# Reading an antibody interface with a LuxR-family protein

The target is a LuxR-family regulatory protein from Fodinibius, or possibly a single domain of it. The binding site is mostly helical, with hydrophobic patches among charged side chains.

Target sequence: MDREQKSSNQPSEKYTQALLKLSSREGEVLKLIIEDKTTSEIANDLHLSVRTIENHRYRICKKLNLRGRGALKRWIENVKSSTS

The binder is an antibody Fv, with its heavy chain (HC) and light chain (LC) each numbered sequentially.

Starting binder: VH: DVQLQESGPSLVKPSQTLSLTCSVTGDIDDLFRWSWIRKFPGNRLEYMGFVHDNGGTGYNPSLKSRISITRDTSKNQYYLDLNSVTTEDTATYYCANSNGDYWGQGTLVTVSA VL: DIVLTQSPATLSVTPGNSVSLSCRASQSVLFFLHWYQQKSHESPRLLIKYASVLESGIPSRFSGSGSGTDFTLSINSVETEDFGMYFCQQDYSRPFTFGGGTKLEIK

Predicted structure:
């Protein structure tokens, strides 16, 4: 009897796989970006400098191998879609 | 292996301040945000708020004027103060890391004259 | 505030049968919906995070599905240790909120 093949493309799986590659701080920043917070808003929420948040955004992109203009935005958009 | 334990009084009189301590032991290097949650009689859970190790907080607006969550990272202790309590604040109080992986055992606090 | 409505309030089941528990959010929480179990005299235990991701150490008979506003926790072949309260929780939007719970009890 064949079993259904498990999919790894669901948004929650994509998100949790990303978290495995990120530090806890980077994961918190990523969550706030998904909530559509700006860099300044994230800095206020976490009581960190804007420069620190910009560095976290850079590290997120490096660790997720997101290259090119708009890659992080597209990744975020894919995660926010309500597809199954 | 992380352990959290709540401590404080089990009985508080109305209008007083409820003060609880969460003591954390174990390997917490990757844990930096700590939450307080309470469970009322009748099994209703309420997220009260959190504190980051850097001091940032977020409180449930329903408690905003009465709640304070603080920390002493040198002792790995996290504190809940809830002012001006009433009998409606009778609940079991839990501390947890904010991701929900580790919870204390909970402490029942009764507010009664 | 985002209201999470769990149904049914109580679910009676004979061990060995399968069940599904529902959680409905008043507005979208994307996949930021988590499931906890709480047995008598115990602290809550995280079962499922992000709607469908099984927490480490949780038996594979537990699974979660859904996104947006409608979520389901499924328990395949309920065992006696599974009886207790089940809560959903969202952390998409502050204040973070819990559902009212489903009591799973022996039939």
């Amino acid at each position: 009897m064949d079993r259904e093949q498990k999919s790894s493309n669901q948004p929650s799986e994509k998100y949790t796989q990303a978290l495995l590659k990120l530090s806890s701080r980077e994961g918190e920043v990523l969550k706030l970006i998904i909530e559509d917070k700006t860099t300044s808003e994230i800095a206020n929420d976490l009581h960190l400098s804007v420069r620190t948040i910009e560095n976290h955004r850079y590290r997120i992109c490096k660790k997720l191998n997101l290259r090119g203009r708009g890659a992080l935005k597209r990744w975020i958009e894919n995660v926010k879609s309500s597809t199954s | 292996d992380v352990q959290l334990q709540e401590s404080g009084p089990s009985l508080v009189k109305p209008s007083q301040t409820l003060s609880l301590t969460c003591s954390v032991t174990g390997d917490i290097d990757d844990l930096f945000r700590w939450s307080w949650i309470r469970k009322f009689p009748g099994n209703r859970l309420e997220y009260m708020g959190f504190v980051h190790d850097n001091g940032g907080t977020g409180y449930n607006p329903s408690l905003k004027s009465r709640i304070s969550i603080t920390r002493d990272t040198s002792k790995n202790q996290y504190y809940l103060d809830l002012n001006s309590v009433t009998t409606e604040d009778t609940a079991t109080y839990y501390c947890a890391n904010s991701n929900g992986d580790y919870w204390g055992q909970g402490t029942l606090v009764t507010v009664s004259a | 505030d985002i209201v999470l409505t769990q149904s049914p309030a109580t679910l009676s089941v004979t061990p060995g049968n399968s069940v599904s528990l529902s959680c409905r959010a008043s507005q979208s929480v994307l996949f930021f919906l988590h499931w906890y179990q709480q047995k008598s005299h115990e602290s809550p235990r995280l079962l499922i995070k992000y709607a469908s991701v099984l927490e480490s150490g949780i038996p594979s008979r537990f699974s979660g599905s859904g996104s947006g506003t409608d979520f389901t926790l499924s328990i395949n072949s309920v065992e006696t240790e599974d009886f207790g309260m089940y809560f959903c929780q969202q952390d998409y939007s502050r204040p973070f909120t819990f559902g009212g719970g489903t009591k799973l009890e022996i039939k």

At the outset, the HC sits against target S24, R25, E28 and L46, while the LC covers the S12–L19 stretch, K31, I34, V79 and K80. Every structure and outcome here is computed, not measured. Each trial modifies the incumbent, the best design so far.

## 1. HC D30H

HC D30, in CDR-H1, makes a backbone hydrogen bond to target S24. Should the D30H variant bind worse than the incumbent?

No, it is predicted to bind about the same. Histidine keeps the bond, which plausibly has little need of a particular side chain.

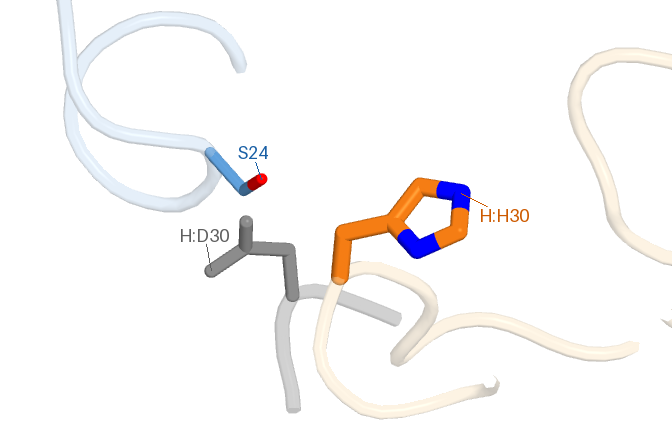
HC D30H beside target S24, with the old side chain gray, the new one orange and the target's residues blue. The close-ups each come from a single predicted structure, whose polar contacts are dashed; some don't hold up in repeat predictions, and the text doesn't count them.

## 2. HC D30Y

Does a tyrosine at that same contact with target S24 help or harm predicted binding?

Neither, really. The backbone bond persists, and LC L30 and S67 pick up packing on target T83 with no evident benefit. The starting design stays.

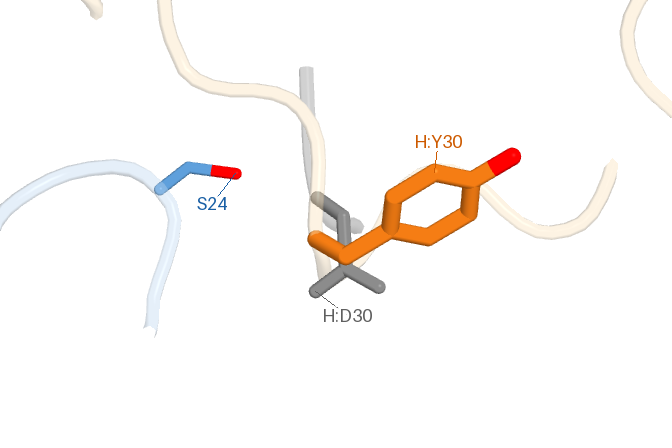
HC D30Y beside target S24.

## 3. LC F31I/F32Y/Y50W

LC F31 lies against target P11, S12, Y15 and V79, and LC F32 against Y15, K31 and I34. LC Y50 packs on target Y15, T16 and L19, with a backbone hydrogen bond to S12. Is F31I/F32Y/Y50W harmful or helpful?

Very harmful, the prediction says, and no reliable binding arrangement emerges. Reshaping this aromatic cluster may spoil its fit to the helices, but we cannot single out a substitution.

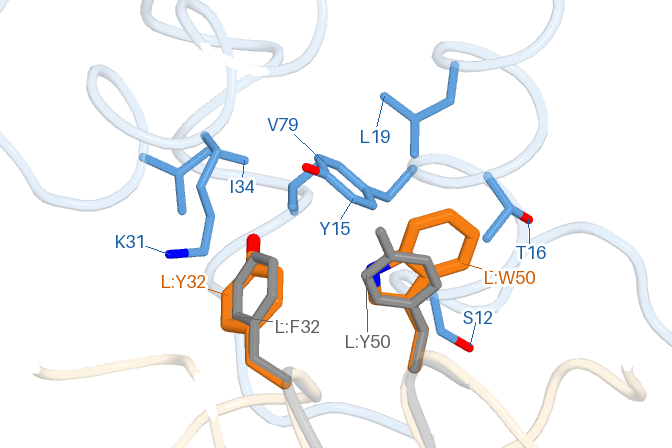
LC Y50W and F32Y laid onto the earlier pose, near target Y15, T16, L19, K31 and I34.

## 4. HC R33I/H52F/S98I

HC R33 forms a salt bridge with target E28, HC H52 hydrogen-bonds to the same glutamate, and HC S98 has no steady contact. Would you expect R33I/H52F/S98I to improve or spoil binding?

It is predicted to improve it, and becomes the incumbent. The pose shifts: HC I33 packs on target S24 and R25, HC F52 on R25, L46 and L48, and HC I98 on E28. HC D30 loses its bond to target S24, and the LC contacts rearrange.

Covering leucines and the carbon stems of charged residues may be worth more than the lost polar bonds, which compete with water. The credit belongs to the set as a whole.

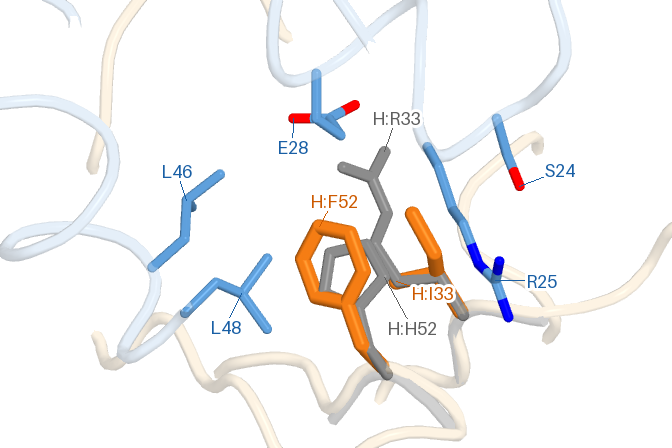
HC H52F and R33I, with the old binder laid onto the new pose, near target S24, R25, E28, L46 and L48.

## 5. HC D30G/D53Q with LC Y50V

HC D30 now only grazes target S24, HC D53 forms a salt bridge with R25, and LC Y50 rests on T16, L19 and L20. Do these substitutions make the binder bind better?

No, predicted binding is far worse, and the binder finds no settled position. Valine probably cannot cover the helix as tyrosine does, although the lost charges or glycine's flexibility could contribute.

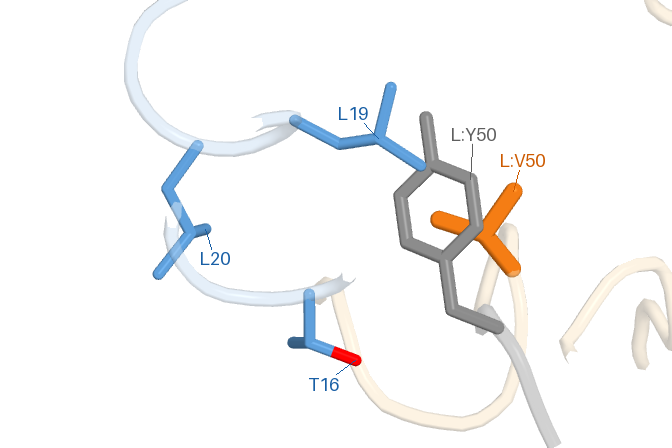
LC Y50V near target T16, L19 and L20.

## 6. LC L30V

LC L30, in CDR-L1, packs against target I34, K80 and T83. Should L30V bind worse than the incumbent?

Yes, far worse by prediction, with no dependable pose. Valine is still hydrophobic, but it is shorter and branches next to the backbone, so it may fail to reach across this patch.

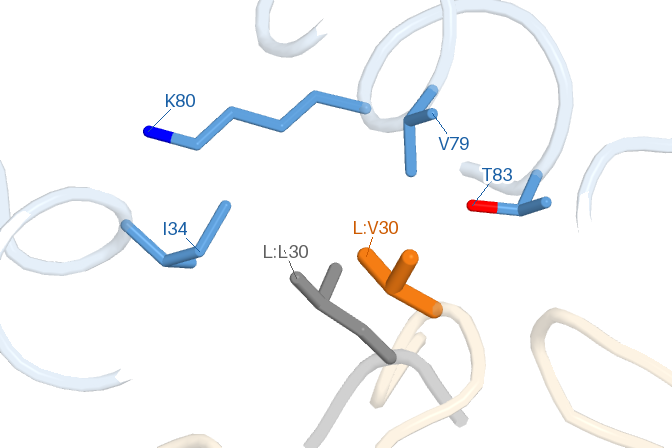
LC L30V near target I34, V79, K80 and T83.

## 7. LC R94M

LC R94, in CDR-L3, forms a salt bridge with target D45 and hydrogen-bonds to its backbone, while lying near the like charge of K37. Does R94M help or harm?

It harms predicted binding severely, leaving the docking uncertain. Methionine offers length without charge or hydrogen-bond donors, which suggests that arginine's polar tip matters here.

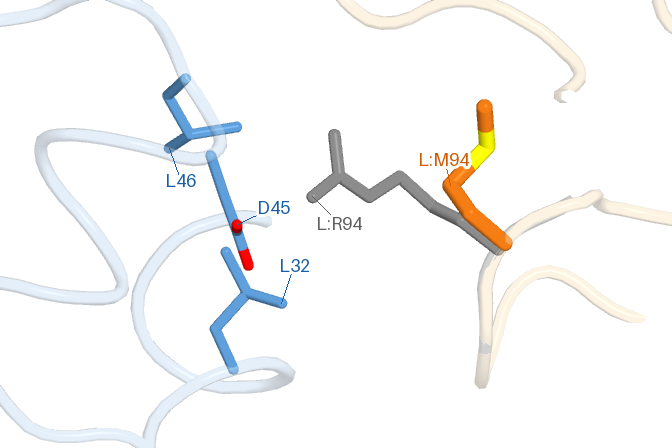
LC R94M laid onto the earlier pose, near target L32, D45 and L46.

## 8. HC T57V with LC D91H/R94F

HC T57 shares a backbone-to-backbone hydrogen bond with target L46. LC D91, though close to acidic target E28, holds K31 by a salt bridge and a backbone hydrogen bond, and LC R94 pairs with target D45. Is this combination harmful or helpful?

Very harmful, apparently: no convincing complex is modelled. Losing the arginine could be enough, given trial 7, so we learn little about the other substitutions.

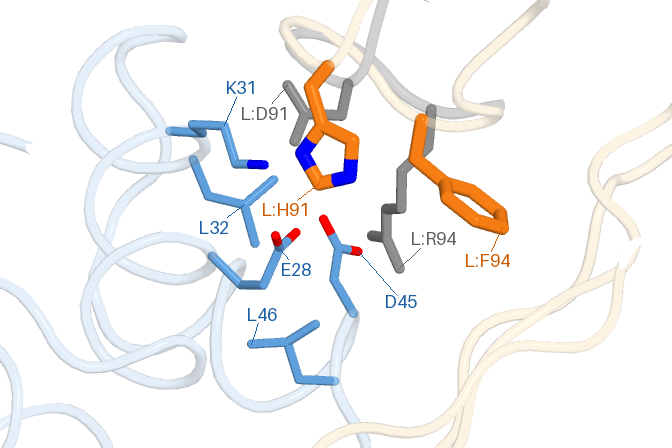
LC D91H and R94F laid onto the earlier pose, near target E28, K31, D45 and L46.

## 9. LC Y50W

LC Y50, in CDR-L2, covers target T16, L19 and L20. Does Y50W on its own tend to improve or spoil binding?

It is predicted to spoil it badly, and the pose becomes unreliable. The larger ring system may not fit against the helix. Since valine also appears in a poor variant, this position seems to suit tyrosine's particular size and shape.

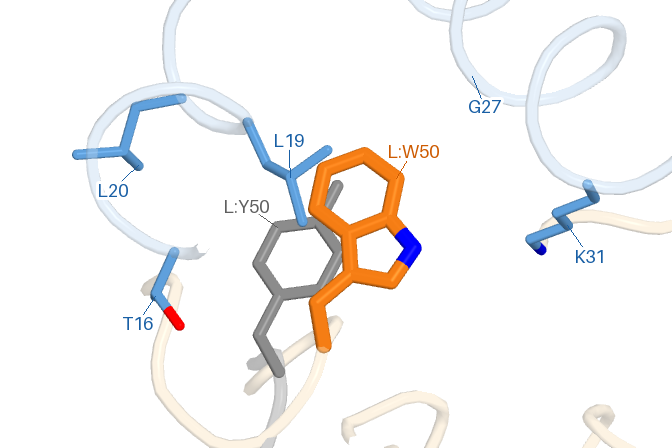
LC Y50W near target T16, L19, L20, G27 and K31.

## 10. LC F96Y

LC F96, in CDR-L3, only brushes target E28 and K31. Does F96Y make the binder bind better?

Yes, predicted binding goes up, and this is the new incumbent. The tyrosine packs on target E28 and hydrogen-bonds to it. The added hydroxyl probably supplies a polar partner for a glutamate that lost its HC hydrogen bond and salt bridge in trial 4.

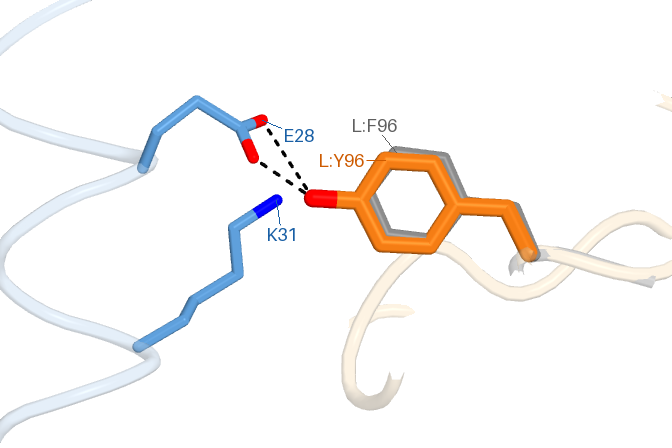
LC F96Y near target E28 and K31.

## 11. LC Y92L

LC Y92, also in CDR-L3, leans on target I34. Should Y92L bind worse than the incumbent?

No, it is expected to bind better, and we carry it forward. Leucine packs on target K31 as well as I34, and HC F52 gains contact with target E28. A compact aliphatic side chain may settle against this helix more easily than a ring.

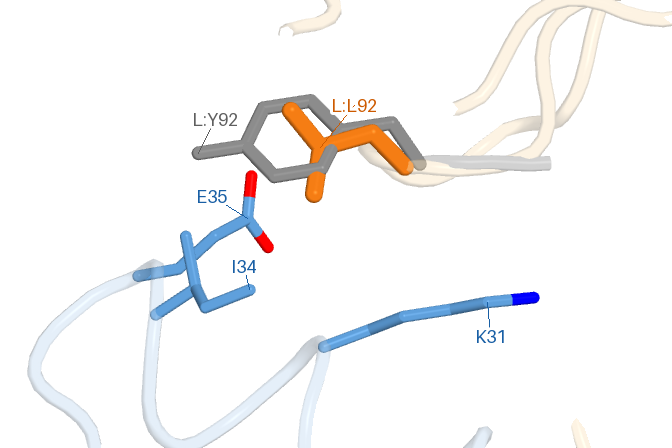
LC Y92L near target K31, I34 and E35.

## 12. LC L92I

The new LC L92 touches target K31 and I34. Does its isomer, isoleucine, help or harm?

Neither, according to the prediction, so leucine stays. Isoleucine keeps target I34 but gives up K31, and LC R94 comes near target K37. The aliphatic fit against I34 therefore seems to matter more than touching K31.

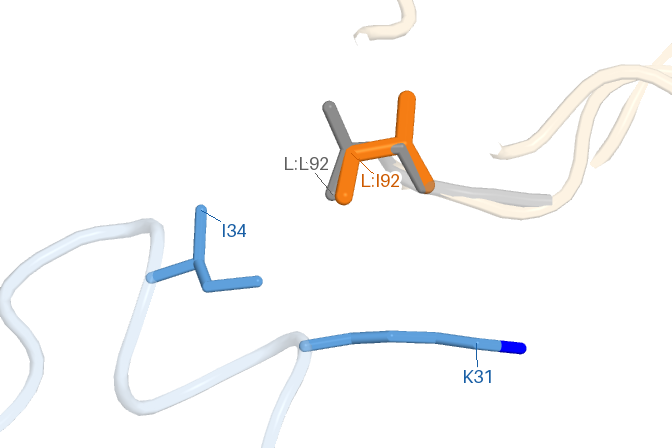
LC L92I near target K31 and I34.

## 13. LC F32E/D91Y/R94F

LC F32 packs on target L19, K31 and I34, and LC D91 still pairs with K31. LC R94 now makes only glancing contact with target L32, D45 and L46. Is F32E/D91Y/R94F harmful or helpful?

Strongly harmful in the prediction, which cannot place the binder with confidence. Putting a charge against hydrophobic residues and removing a salt bridge are both plausible causes, and the loss of arginine may add to them.

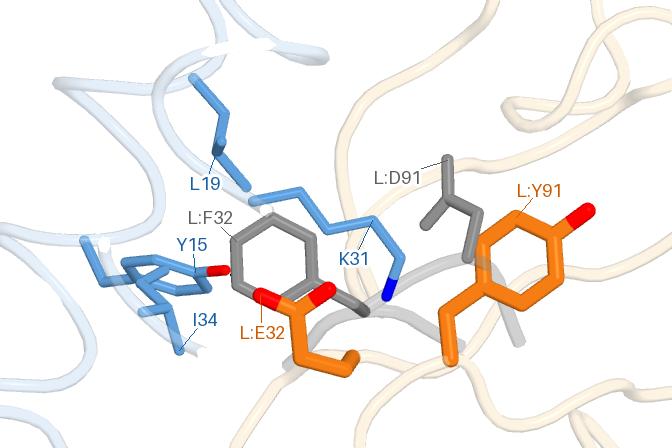
LC F32E and D91Y near target Y15, L19, K31 and I34.

## 14. HC L31I with LC K49W/Y96H

HC L31 has no steady contact, framework residue LC K49 rests on target L20, and LC Y96 packs on and hydrogen-bonds to E28. Will these substitutions improve or spoil binding?

They are predicted to spoil it greatly, and the pose shifts. HC I31 remains out of contact, LC W49 lands on target T16, and LC H96 merely skims E35. HC I33 slides from target S24 and R25 to E28. Losing the tyrosine's hydrogen bond fits trial 10, but the bulky tryptophan could also be responsible.

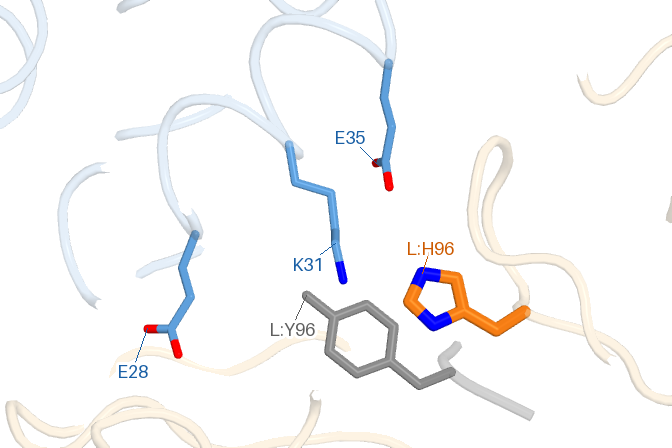
LC Y96H near target E28, K31 and E35.

## 15. HC D53Y

HC D53, in CDR-H2, forms a salt bridge with target R25. Does D53Y make the binder bind better?

No, predicted binding stays about the same, and the incumbent stands. Tyrosine hardly reaches target R25, and HC F52 loses its contact with E28. The salt bridge appears dispensable, perhaps because water can satisfy the arginine equally well.

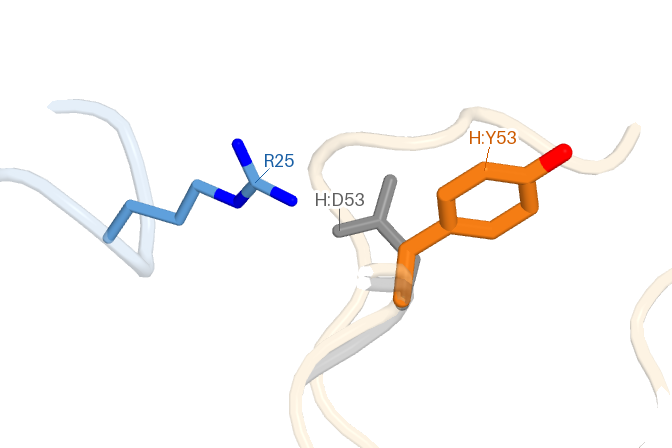
HC D53Y beside target R25.

## 16. LC F32W

LC F32, in CDR-L1, sits on target L19, K31 and I34. Should F32W bind worse than the incumbent?

No, the prediction is about level, so phenylalanine stays. Tryptophan covers the same residues, while LC R94 again approaches target K37. There seems to be room for a larger ring here, but no reward for it.

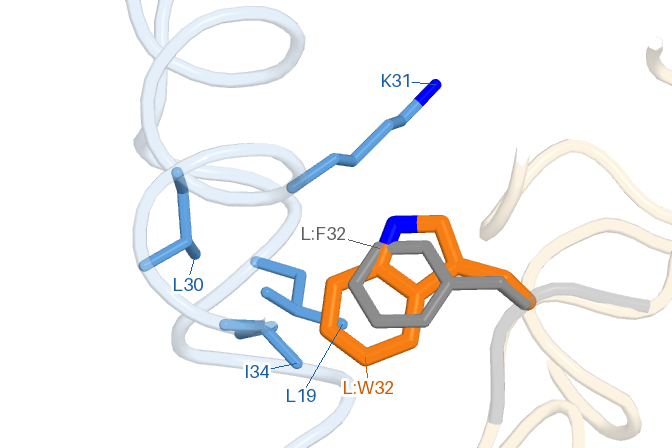
LC F32W near target L19, L30, K31 and I34.

## 17. HC D53N with LC F32W/S52T

HC D53 pairs with target R25, LC F32 covers L19, K31 and I34, and LC S52 lightly touches T16. Does changing them together help or harm?

Neither, as modelled, and the incumbent remains. HC N53 only grazes target R25, LC W32 keeps the same packing, and LC T52 stays marginal. LC L30 loses target I34, and LC R94 nears K37. The result agrees with the tolerance seen in trials 15 and 16.

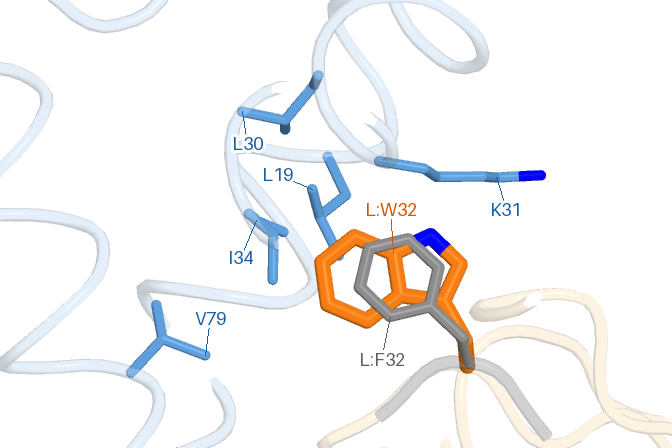
LC F32W near target L19, L30, K31, I34 and V79.

## 18. LC L30V/F31Q/R94Y

LC L30 packs on target I34, V79 and K80, and LC F31 spreads over S12, Y15, T16, V79 and T83. LC R94 just brushes target L32, D45 and L46. Is L30V/F31Q/R94Y harmful or helpful?

Very harmful, the prediction indicates, with no trustworthy pose. L30V and replacement of the arginine each fared badly alone on an earlier incumbent. Glutamine may also be a poor cover for this hydrophobic patch, but its effect cannot be separated.

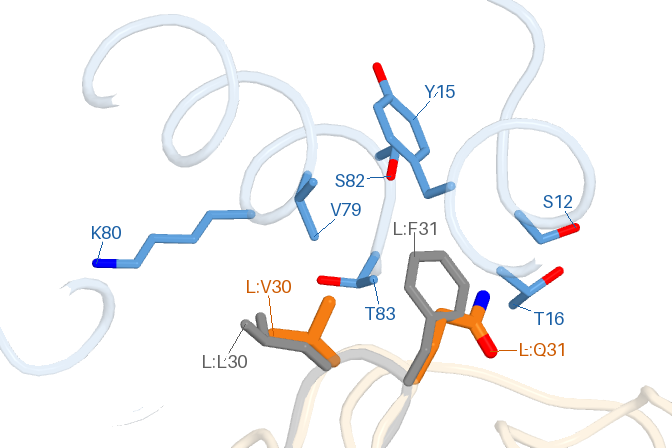
LC F31Q and L30V laid onto the earlier pose, near target S12, Y15, T16, V79, K80 and T83.

## What this target wants

The best design is the incumbent from trial 11, carrying HC R33I/H52F/S98I and LC Y92L/F96Y. Its interface is modelled with confidence, and it is predicted to bind far better than the start.

Final binder: VH: DVQLQESGPSLVKPSQTLSLTCSVTGDIDDLFIWSWIRKFPGNRLEYMGFVFDNGGTGYNPSLKSRISITRDTSKNQYYLDLNSVTTEDTATYYCANINGDYWGQGTLVTVSA VL: DIVLTQSPATLSVTPGNSVSLSCRASQSVLFFLHWYQQKSHESPRLLIKYASVLESGIPSRFSGSGSGTDFTLSINSVETEDFGMYFCQQDLSRPYTFGGGTKLEIK

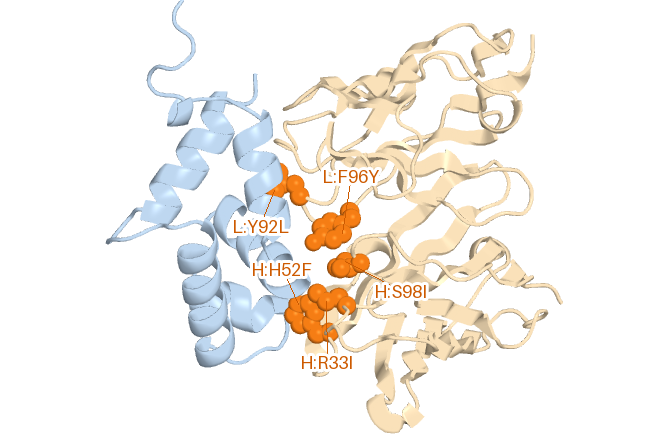
The final complex, with the target pale blue, the binder pale orange and side chains that differ from the start as orange spheres.

The predictions favor broad hydrophobic packing with well-placed polar partners. On the HC, that means I33, F52 and I98 together over target S24, R25, E28, L46 and L48. On the LC, they favor L30 and F31 around target V79, phenylalanine or tryptophan at 32 over target L19 and I34, Y50 along target T16, L19 and L20, and leucine or isoleucine at 92 against target I34.

Among polar contacts, they favor LC Y96 as a hydrogen-bond donor to target E28. They also support keeping LC R94 near target D45, although its faint final contacts do not explain that preference. LC D91, paired with target K31, seems worth keeping too, but neither it nor LC F31 is ever changed alone. HC 53 tolerates losing its salt bridge, and HC 30 accepts histidine or tyrosine in the starting design.

The clearest things to avoid, by these predictions, are shortening LC L30, enlarging LC Y50 and removing the charged tip of LC R94.